Scientist: The target is the phenylacetic acid degradation protein from Paracoccus, and the binder is a 91-residue minibinder.
Target sequence: MGIRILHADRDAVAATMPAVEGLSNRNGVLHGGAIMGLADHVGGTAATINLGPGQATTTLESKTNFLRPIRIGDTAHARCVALHRGRTAMIWQTTITRDDGKVAAIVTQTQMILEWRDGG
Starting binder sequence: SRERDRRIARVLAEAFEVVMERLMESDDDDPQDPGTRLILTNSKGERKRIALRAFYANYALSQAGLLGEEIDEDLQEALLDIDPSRVEIEQ

Backbone model:
Amino acid sequence: MGIRILHADRDAVAATMPAVEGLSNRNGVLHGGAIMGLADHVGGTAATINLGPGQATTTLESKTNFLRPIRIGDTAHARCVALHRGRTAMIWQTTITRDDGKVAAIVTQTQMILEWRDGG
Amino acid sequence: SRERDRRIARVLAEAFEVVMERLMESDDDDPQDPGTRLILTNSKGERKRIALRAFYANYALSQAGLLGEEIDEDLQEALLDIDPSRVEIEQ
């Protein structure tokens, strides 16, 4: 998918994904599945960075609001930030913008914090 | 209480639709800017400002059924008496 991580730390993950022809729908627009995949990648990275020893995470919910199209030839710019880092759950929000700076999608992910256990 | 959580979740869901409409209409509002506020108006016309990021967090928690586990008392109390159709975004 051509995802390139520009920055990743405990507070934010930034990445790009070029809107190439292979990721297009029929209308020359970046497919919504590719946008969701980009968001899952950066949100998963952010959540993993924030785990302590013996912890794991799983996505409970992910909601995508598609606000504007991204045309083929443009680049999707993702920035994931923490909205909430609680005891049992984290909320990560990824804003995906176009080259012109306008918001194309907002993705909100609920990541459950699980205690990792030995095999048994 | 579970009834309190359901009331808050309903308000959050209704307000969320208004927030999405505002974000679609405005190029300038940034949901990730920590300075961006949501303005709530209660039944008496009184106004309260909260961080837009706090609204989003509570909306996501409500959808996951986690409001009772991940408590934000100040915001959740404010949500019990607002008109969700009158929410506004302020930068």
């Amino acid at each position: 998918m051509g995802i390139r991580i520009l920055h990743a730390d405990r507070d934010a993950v930034a990445a790009t994904m070029p809107a190439v022809e292979g990721l297009s729908n029929r209308n020359g627009v970046l497919h919504g599945g590719a946008i969701m995949g980009l968001a899952d990648h950066v949100g998963g990275t952010a959540a993993t960075i924030n785990l302590g020893p013996g912890q794991a995470t799983t996505t409970l919910e992910s909601k995508t609001n598609f606000l504007r199209p991204i045309r083929i030839g443009d680049t999707a710019h993702a920035r994931c930030v923490a909205l909430h880092r609680g005891r049992t759950a984290m909320i990560w929000q990824t804003t995906i913008t176009r080259d012109d700076g306008k918001v194309a999608a907002i993705v909100t992910q609920t990541q459950m914090i699980l205690e990792w256990r030995d095999g048994g | 209480s579970r009834e309190r959580d359901r009331r808050i979740a309903r308000v959050l869901a209704e307000a969320f639709e208004v927030v999405m409409e505002r974000l679609m209409e405005s190029d300038d509002d940034d949901p990730q800017d920590p300075g961006t506020r949501l303005i709530l108006t209660n039944s008496k016309g009184e106004r309260k400002r909260i961080a837009l990021r706090a609204f989003y967090a509570n909306y996501a928690l409500s959808q996951a059924g986690l409001l009772g586990e991940e408590i934000d008392e100040d915001l959740q109390e404010a949500l019990l008496d607002i008109d969700p159709s009158r929410v506004e975004i302020e930068q």
Every structure and every binding outcome we discuss is computed; nothing here has been measured at the bench. Take Y56D first. Y56 sits on the binder's second helix and packs against the target's L83 and I106. Could Y56D give the binder a tighter hold on the target?

Colleague: No, a much looser hold is predicted, so the parent sequence keeps Y56. The model finds no trustworthy placement for D56, so there are no new contacts to read. A likely reason is that a small, charged side chain is a poor substitute for an aromatic ring beside leucine and isoleucine.

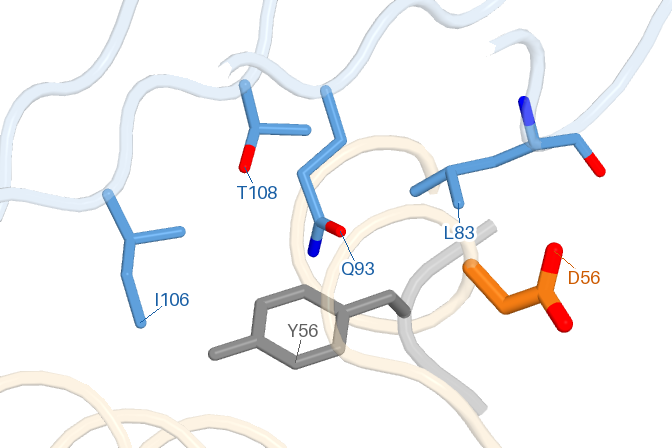
Close-up of Y56D laid onto the parent's pose, with the old side chain gray, the new one orange and the target's L83, Q93, I106 and T108 blue. Here and below, any dashes link polar atoms that lie close in one sampled model; the text goes by what most predictions agree on, which may be fewer bonds.

Scientist: Now Q32S, in a binder loop. Q32 hydrogen-bonds to the backbone of the target's R79 and Q93, bonds to T95 as well, and packs on V81 and T95. Which way does predicted binding move?

Colleague: Downward: binding is expected to deteriorate, and Q32 stays. The mutant's pose is too uncertain to show what S32 touches. Serine is also polar but much shorter, so it probably can't cover the same set of partners.

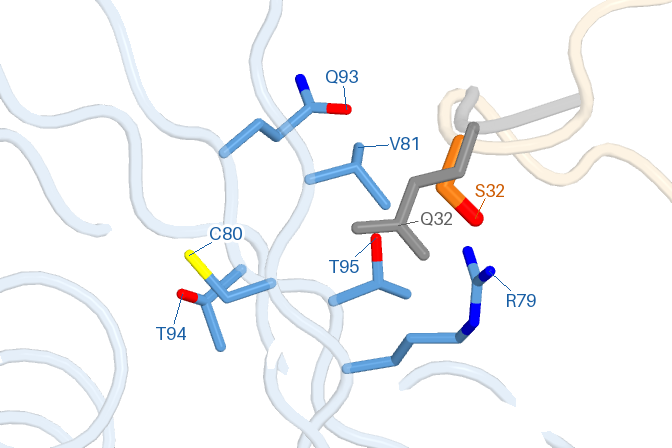
Close-up of Q32S with the target's R79, C80, V81, Q93, T94 and T95.

Scientist: L23F is on the first helix. What does L23 do, and what is the verdict: tighter, looser or the same?

Colleague: L23 only grazes the target's L67, R68 and I106. The verdict is tighter, as a prediction, and F23 enters the parent sequence. The backbone of F23 now hydrogen-bonds to R68. Nearby, M20 reaches I106 and P31 packs on T95 and V103, while Y56 loses I106 and Y59 loses its hydrogen bond to K63. The larger, aromatic side chain may suit this partly greasy patch better, though the contacts shift in both directions.

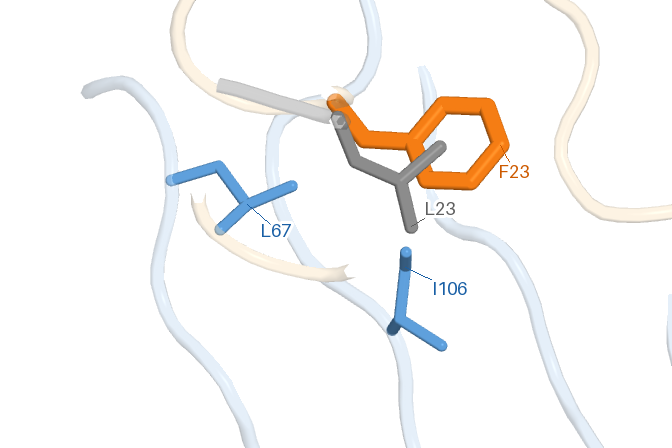
Close-up of L23F with the target's L67 and I106.

Scientist: Next is a triple mutant, M20A+R53G+E70W. M20, on helix 1, packs on the target's N65 and I106. R53, on helix 2, packs on V81 and L83 but lies near the like-charged R79. E70, in a loop, packs on H84. Does this mutant outperform the parent sequence at binding?

Colleague: No, it is predicted to underperform by a wide margin, and none of the three is kept. The model can't settle on a pose, so the new contacts are unknown. Two of the substitutions strip away side chains that were packing on the target, which may contribute, but the trio can't be pulled apart.

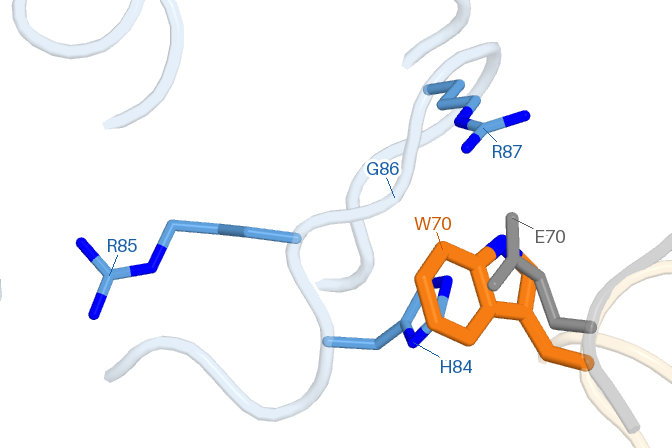
Close-up of E70W laid onto the parent's pose, with the target's H84, R85, G86 and R87.

Scientist: F16W, then, on helix 1, where F16 packs on the target's K63. Can it out-bind the parent sequence?

Colleague: Yes, the prediction says it can, and W16 is carried forward. It still packs on K63 and adds a hydrogen bond to N65. Tryptophan is aromatic like phenylalanine but can also hydrogen-bond, which plausibly helps beside a polar asparagine.

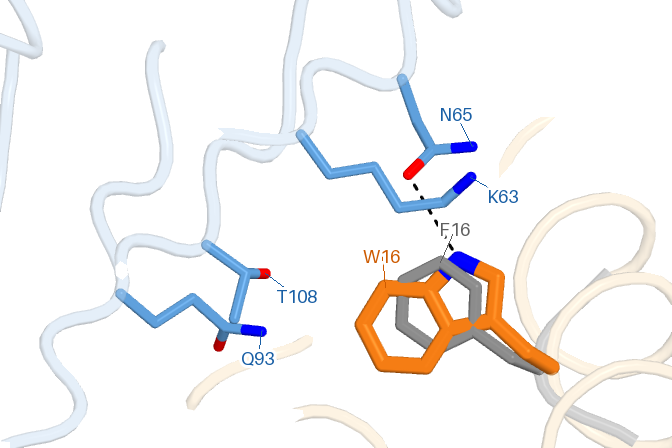
Close-up of F16W with the target's K63, N65, Q93 and T108.

Scientist: Consider Y56I+Y59Q+A60L, all on helix 2. Y56 now packs on the target's L83 and Q93, Y59 on K63 and A60 on I91. Could the three together give a tighter hold?

Colleague: No, a far looser hold is predicted, and the parent sequence is unchanged. Again no reliable pose emerges. Two aromatic rings disappear at once and a small alanine grows, so the fit along this helix is probably disturbed, but no single substitution can be blamed.

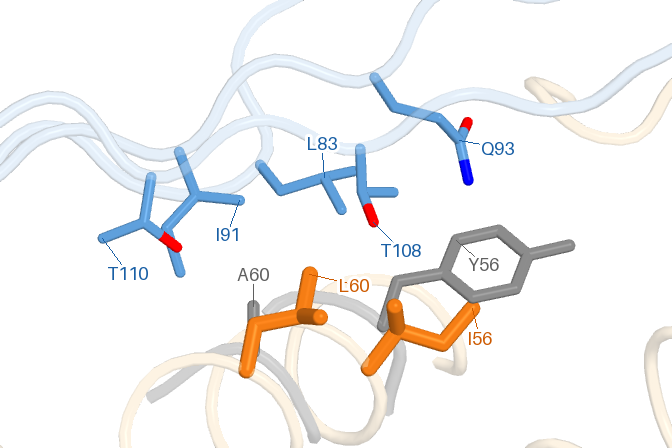
Close-up of A60L and Y56I with the target's L83, I91, Q93, T108 and T110.

Scientist: What about D29K? D29 is in a loop and comes no closer than a light brush with the target's V103. Which direction does binding take?

Colleague: Downward, according to the prediction, so D29 remains. K29 brushes V103 just as lightly, and F23 even picks up packing on I106, so the contacts don't account for the loss. One possibility is charge: lysine adds a positive group to a neighborhood where the target already has R68 and K102.

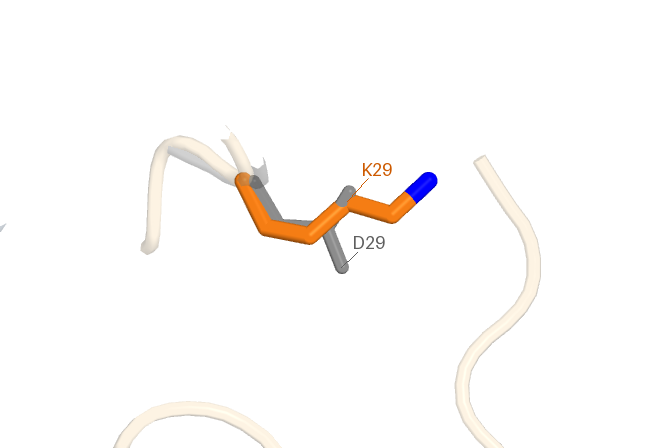
Close-up of D29K, where no target residue is close enough to be drawn.

Scientist: Now W16F+D29L+Y56W. W16 packs on the target's K63 and hydrogen-bonds to N65, D29 grazes V103, and Y56 packs on L83 and Q93. Tighter, looser or the same?

Colleague: Tighter, by prediction, and all three are carried forward, so position 16 is phenylalanine again. W56 packs on L83 and I106 and hydrogen-bonds to T108. F16 falls back to a near-touch with K63 and N65, and L29 still only skims V103. Elsewhere F23 gains I106, while M20 loses it and P31 loses V103. The new contacts at 56 are suggestive, since tryptophan offers a broad aromatic surface, but the gain belongs to the set.

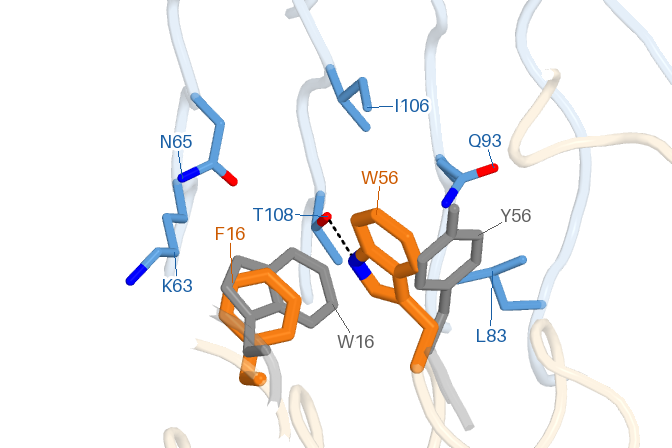
Close-up of Y56W and W16F with the target's K63, N65, L83, Q93, I106 and T108.

Scientist: L61E+E69R+E70V is another triple. L61, on helix 2, packs on the target's H84 and I91. E69, in the loop, barely meets R87 and T88. E70 hydrogen-bonds to H84 and T88 and to the backbone of R87, T88 and A89, and packs on G86 and T88. Does the mutant outperform the parent sequence?

Colleague: No, it is expected to underperform badly, and the parent sequence stands. There is no dependable pose to inspect. Putting a charge where L61 meets I91 looks unfavorable, and valine can't make E70's side-chain hydrogen bonds, but the shares of the loss are unknown.

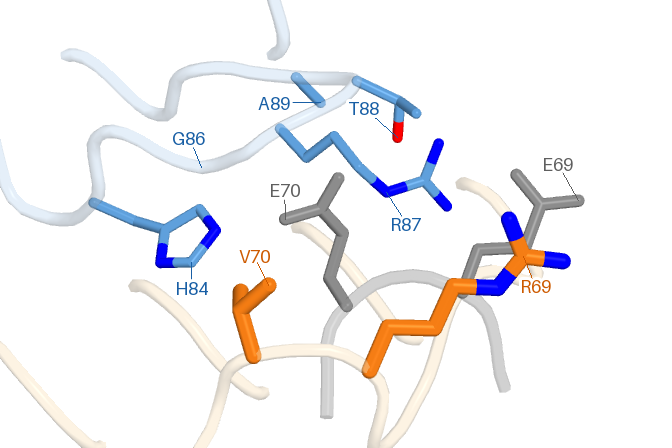
Close-up of E70V and E69R laid onto the parent's pose, with the target's H84, G86, R87, T88 and A89.

Scientist: E25Q is a single substitution on helix 1. E25 comes only marginally near the target's R68. Can the mutant out-bind the parent sequence?

Colleague: No, the prediction is a tie, and E25 stays. Q25 sits in the same marginal contact with R68. Removing the negative charge seems to cost little, probably because the glutamate was hardly engaged.

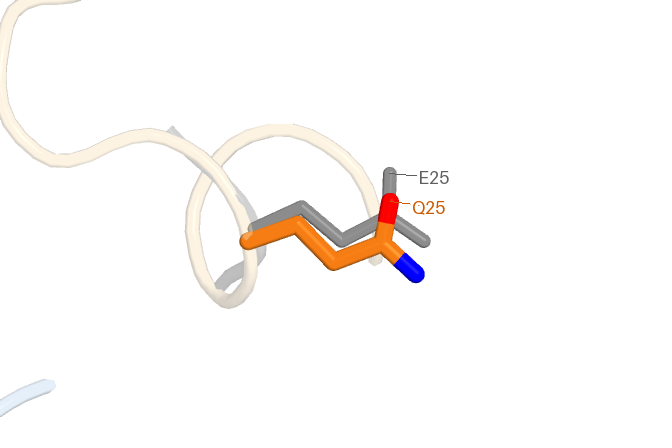
Close-up of E25Q, where no target residue is close enough to be drawn.

Scientist: P31F is in the loop after helix 1, where P31 packs on the target's I106. Could phenylalanine there tighten the hold?

Colleague: No, the hold is predicted to become far looser, and P31 is retained. F31 still packs on I106, but its neighbors shift. F23 loses its backbone hydrogen bond to R68 and its packing on I106, and S26 loses its own backbone bond to R68. M20 gains L67 and F23 gains V103, while R53 ends up close to the like-charged R79. The bulkier ring probably crowds this stretch.

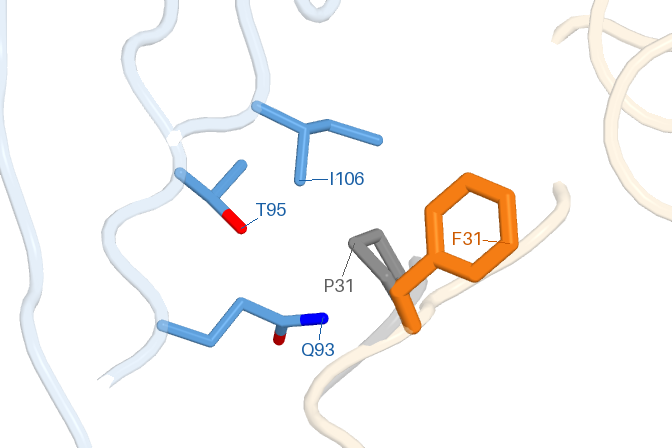
Close-up of P31F with the target's Q93, T95 and I106.

Scientist: Let me put F16N+M20N+A57W to you. On helix 1, F16 lies at the edge of contact with the target's K63 and N65, and M20 packs on N65. On helix 2, A57 packs on L83. Which way does binding go?

Colleague: Sharply downward in the prediction, so none is adopted. N20 hydrogen-bonds to N65, and W57 packs on L83, H84 and I91. D27 also forms a salt bridge with R68, and P31 packs on V103. But W56 gives up L83, I106 and its hydrogen bond to T108, keeping only packing on Q93. The large W57 may be displacing its neighbor W56, though the two asparagines could matter too.

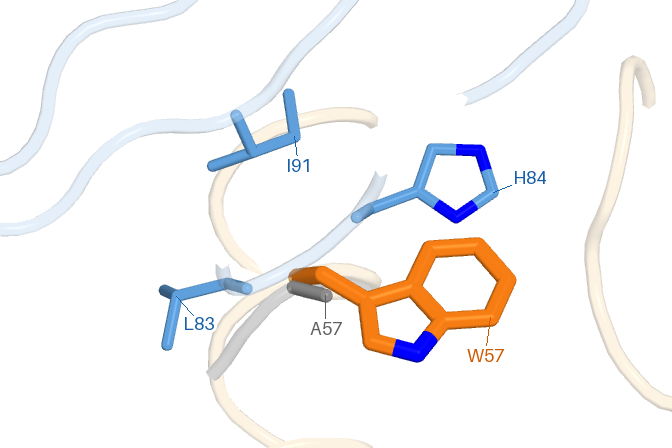
Close-up of A57W with the target's L83, H84 and I91.

Scientist: And E25M+A60Q+E70D? E25 is barely in range of the target's R68, A60 packs on I91, and E70 has its hydrogen bonds to H84, T88 and the backbone of R87, T88 and A89. Verdict?

Colleague: Looser, as predicted, and the parent sequence is kept. Q60 actually gains: it packs on I91 and T108 and hydrogen-bonds to T110 and the backbone of T108. F16 also packs on K63. D70, however, is left with a faint contact to H84. Aspartate has the same charge as glutamate but is shorter, so lost reach may outweigh the gains, if the loss doesn't come from another member of the trio.

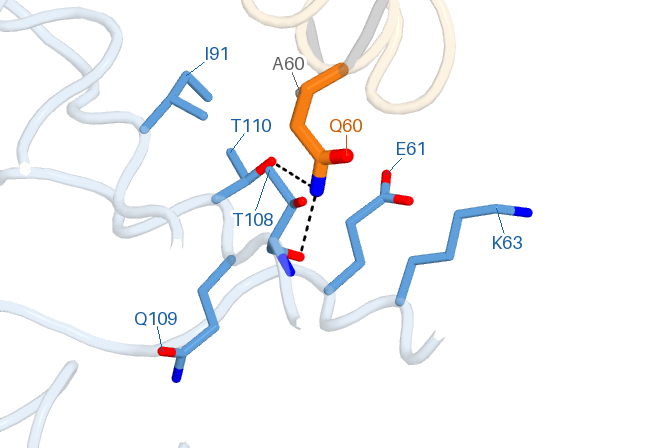
Close-up of A60Q with the target's E61, K63, I91, T108, Q109 and T110.

Scientist: Here is F16L+A60E+A64M. F16 skirts the target's K63 and N65, A60 packs on I91, and A64, also on helix 2, just reaches L60, E61 and T110. Does it outperform the parent sequence?

Colleague: No, it is predicted to fall far behind, and nothing is carried forward. L16 has no lasting contact. E60 forms a salt bridge with K63 and packs on I91 and T108, yet it also sits near the target's E61, a like charge. M64 packs on L60, E61 and T110. Meanwhile W56 loses its hydrogen bond to T108 and L66 loses M112. Repulsion from E61 may be part of the cost, but the combination hides how much.

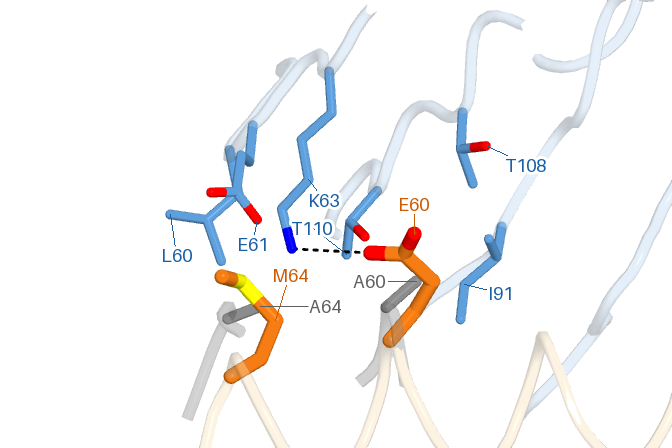
Close-up of A60E and A64M with the target's L60, E61, K63, I91, T108 and T110.

Scientist: Try F16L+R53L+L66F. F16 has its slight contact with K63 and N65, R53 packs on the target's L83 and hydrogen-bonds to the backbone of A82, and L66, in a loop, packs on M112. Can this one out-bind the parent sequence?

Colleague: No, it falls short in the prediction, so all three old residues remain. L16 again finds no stable partner. L53 keeps L83 but can't make the side-chain hydrogen bond to A82. F66 packs on A89 as well as M112, M20 gains I106, P31 gains V103, and Q32 bonds to Q93's side chain. The lost polar contact at 53 is one plausible cause among three.

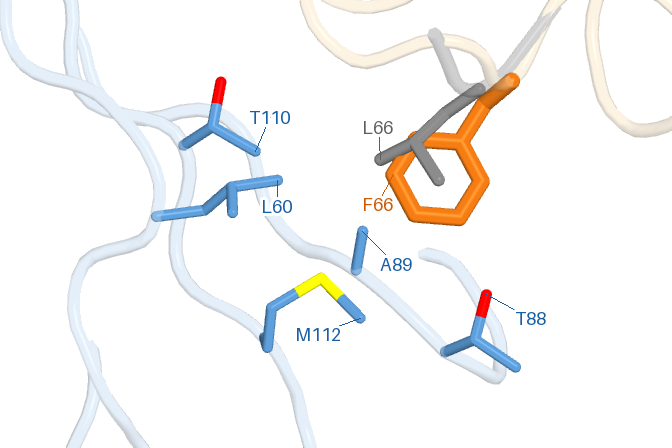
Close-up of L66F with the target's L60, T88, A89, T110 and M112.

Scientist: Q63E+L66I+E70I: Q63, on helix 2, barely meets the target's E61, L66 packs on M112, and E70 holds its network around H84 and T88. What change in binding is predicted?

Colleague: No directional change, and the parent sequence is left as it is. E63 stays at the margin of E61, and I66 still packs on M112. I70 loses every steady contact, hydrogen bonds included. That is surprising, and the contacts don't explain it; either E70's bonds are worth less than they look, or another substitution compensates.

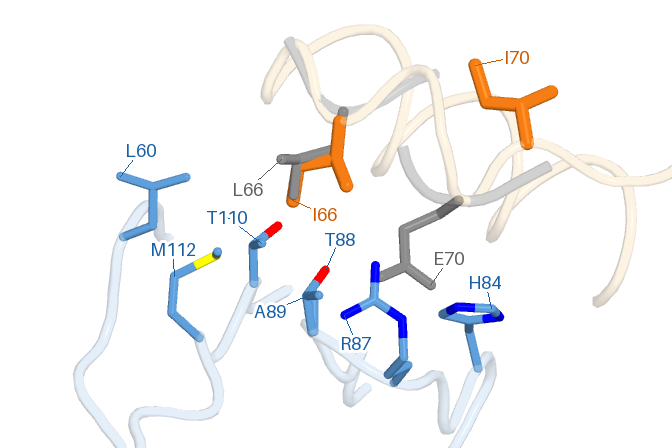
Close-up of L66I and E70I with the target's L60, H84, R87, T88, A89, T110 and M112.

Scientist: Back to position 32, with Q32G. Q32 still bonds to T95 and to the backbone of R79 and Q93, and packs on V81 and T95. Could glycine hold the target more tightly?

Colleague: No, a much looser hold is predicted, and Q32 stays. G32 merely brushes T95, and F23 loses I106, although D27 gains a salt bridge with R68. Glycine has no side chain to make those hydrogen bonds, which likely explains much of the drop.

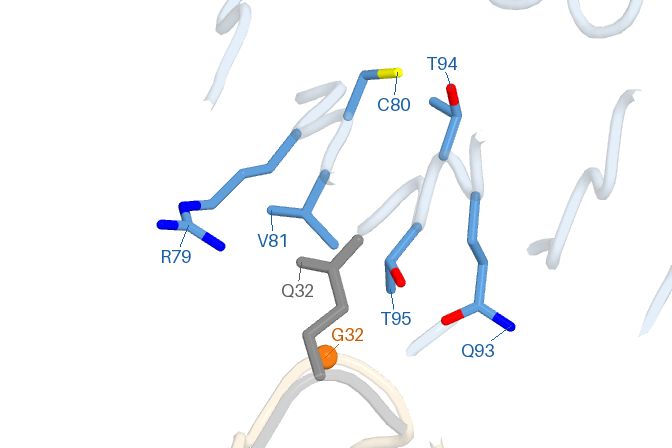
Close-up of Q32G with the target's R79, C80, V81, Q93, T94 and T95.

Scientist: W56L tests the tryptophan by itself. W56 packs on L83 and I106 and hydrogen-bonds to T108. Tighter, looser or the same?

Colleague: Looser, the model predicts, so W56 is kept. L56 makes only weak contact with L83 and Q93. F16 gains K63 and N65 and M20 gains I106, but Y59 loses its hydrogen bond to K63. Leucine is greasy but smaller, and it can't hydrogen-bond through its side chain, so it probably can't replace tryptophan here.

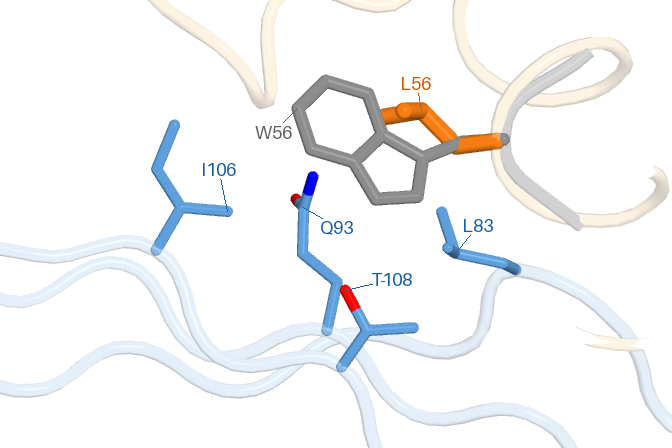
Close-up of W56L with the target's L83, Q93, I106 and T108.

Scientist: E25Y+R53L+L61G: E25 is nearly out of touch with R68, R53 packs on L83 and bonds to the backbone of A82, and L61 packs on H84 and I91. Does the mutant outperform the parent sequence?

Colleague: No, it is predicted to underperform, and the parent sequence is unchanged. Y25 has no stable contact, L53 just touches L83, and G61 just touches I91. F16 gains K63 and N65 and M20 gains L67, but W56 loses I106 and T108. Trimming L61 to glycine removes greasy surface, a likely but unisolated part of the loss.

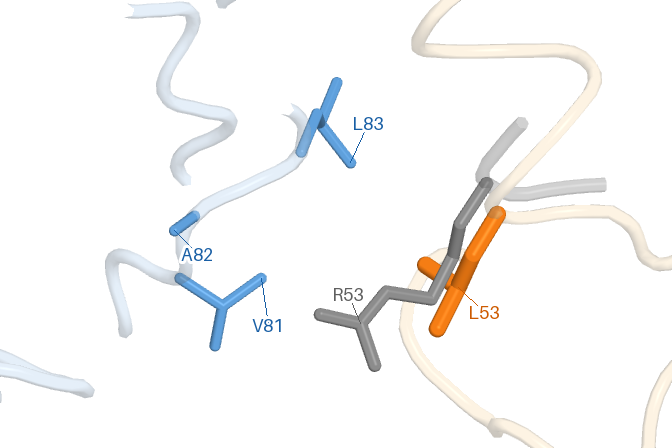
Close-up of R53L with the target's V81, A82 and L83.

Scientist: So which sequence stands as the overall best, and how does it differ from the start?

Colleague: It is the parent sequence from W16F+D29L+Y56W. Relative to the start it carries L23F, D29L and Y56W, with F16 restored, and it is predicted to bind far better than the starting design.
Final binder sequence: SRERDRRIARVLAEAFEVVMERFMESDDLDPQDPGTRLILTNSKGERKRIALRAFWANYALSQAGLLGEEIDEDLQEALLDIDPSRVEIEQ

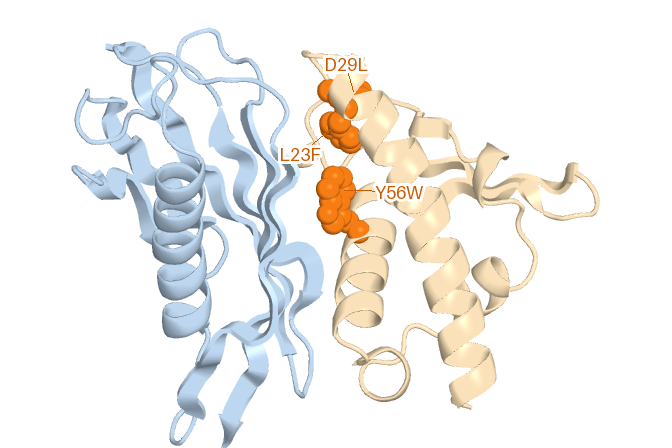
The whole final complex, with the target pale blue, the binder pale orange and the side chains that differ from the start as orange spheres.

Scientist: What does this target want from a binder?

Colleague: The clearest preferences come from single substitutions. At 32, the predictions favor glutamine, long and polar enough to reach T95 and the backbone of R79 and Q93; serine and glycine both lose. At 56, they favor a large aromatic beside L83, I106 and T108; aspartate and leucine lose alone, and isoleucine loses in company. Tryptophan arrives as part of a set, so its edge over tyrosine isn't isolated. At 23, phenylalanine beats leucine near R68 and I106. At 31, proline is favored over bulky phenylalanine.

Other positions are less settled. At 16, an aromatic looks preferable: tryptophan helps alone, phenylalanine returns within a better set, and leucine and asparagine appear only in losing ones. At 29, lysine hurts, while leucine comes in with a winning set, so avoiding positive charge near K102 seems prudent. Position 25 tolerates losing its charge.

Along helix 2, the predictions lean toward keeping small alanines at 57 and 60, greasy L61 against I91, and R53 by L83 and A82, but every change there is tested in combination. At 66, a greasy residue facing M112 seems sufficient. E70 makes many hydrogen bonds, yet one mutant without them holds level, so treat it as useful rather than proven. D27, which pairs with K102, is never changed, so its importance remains an inference.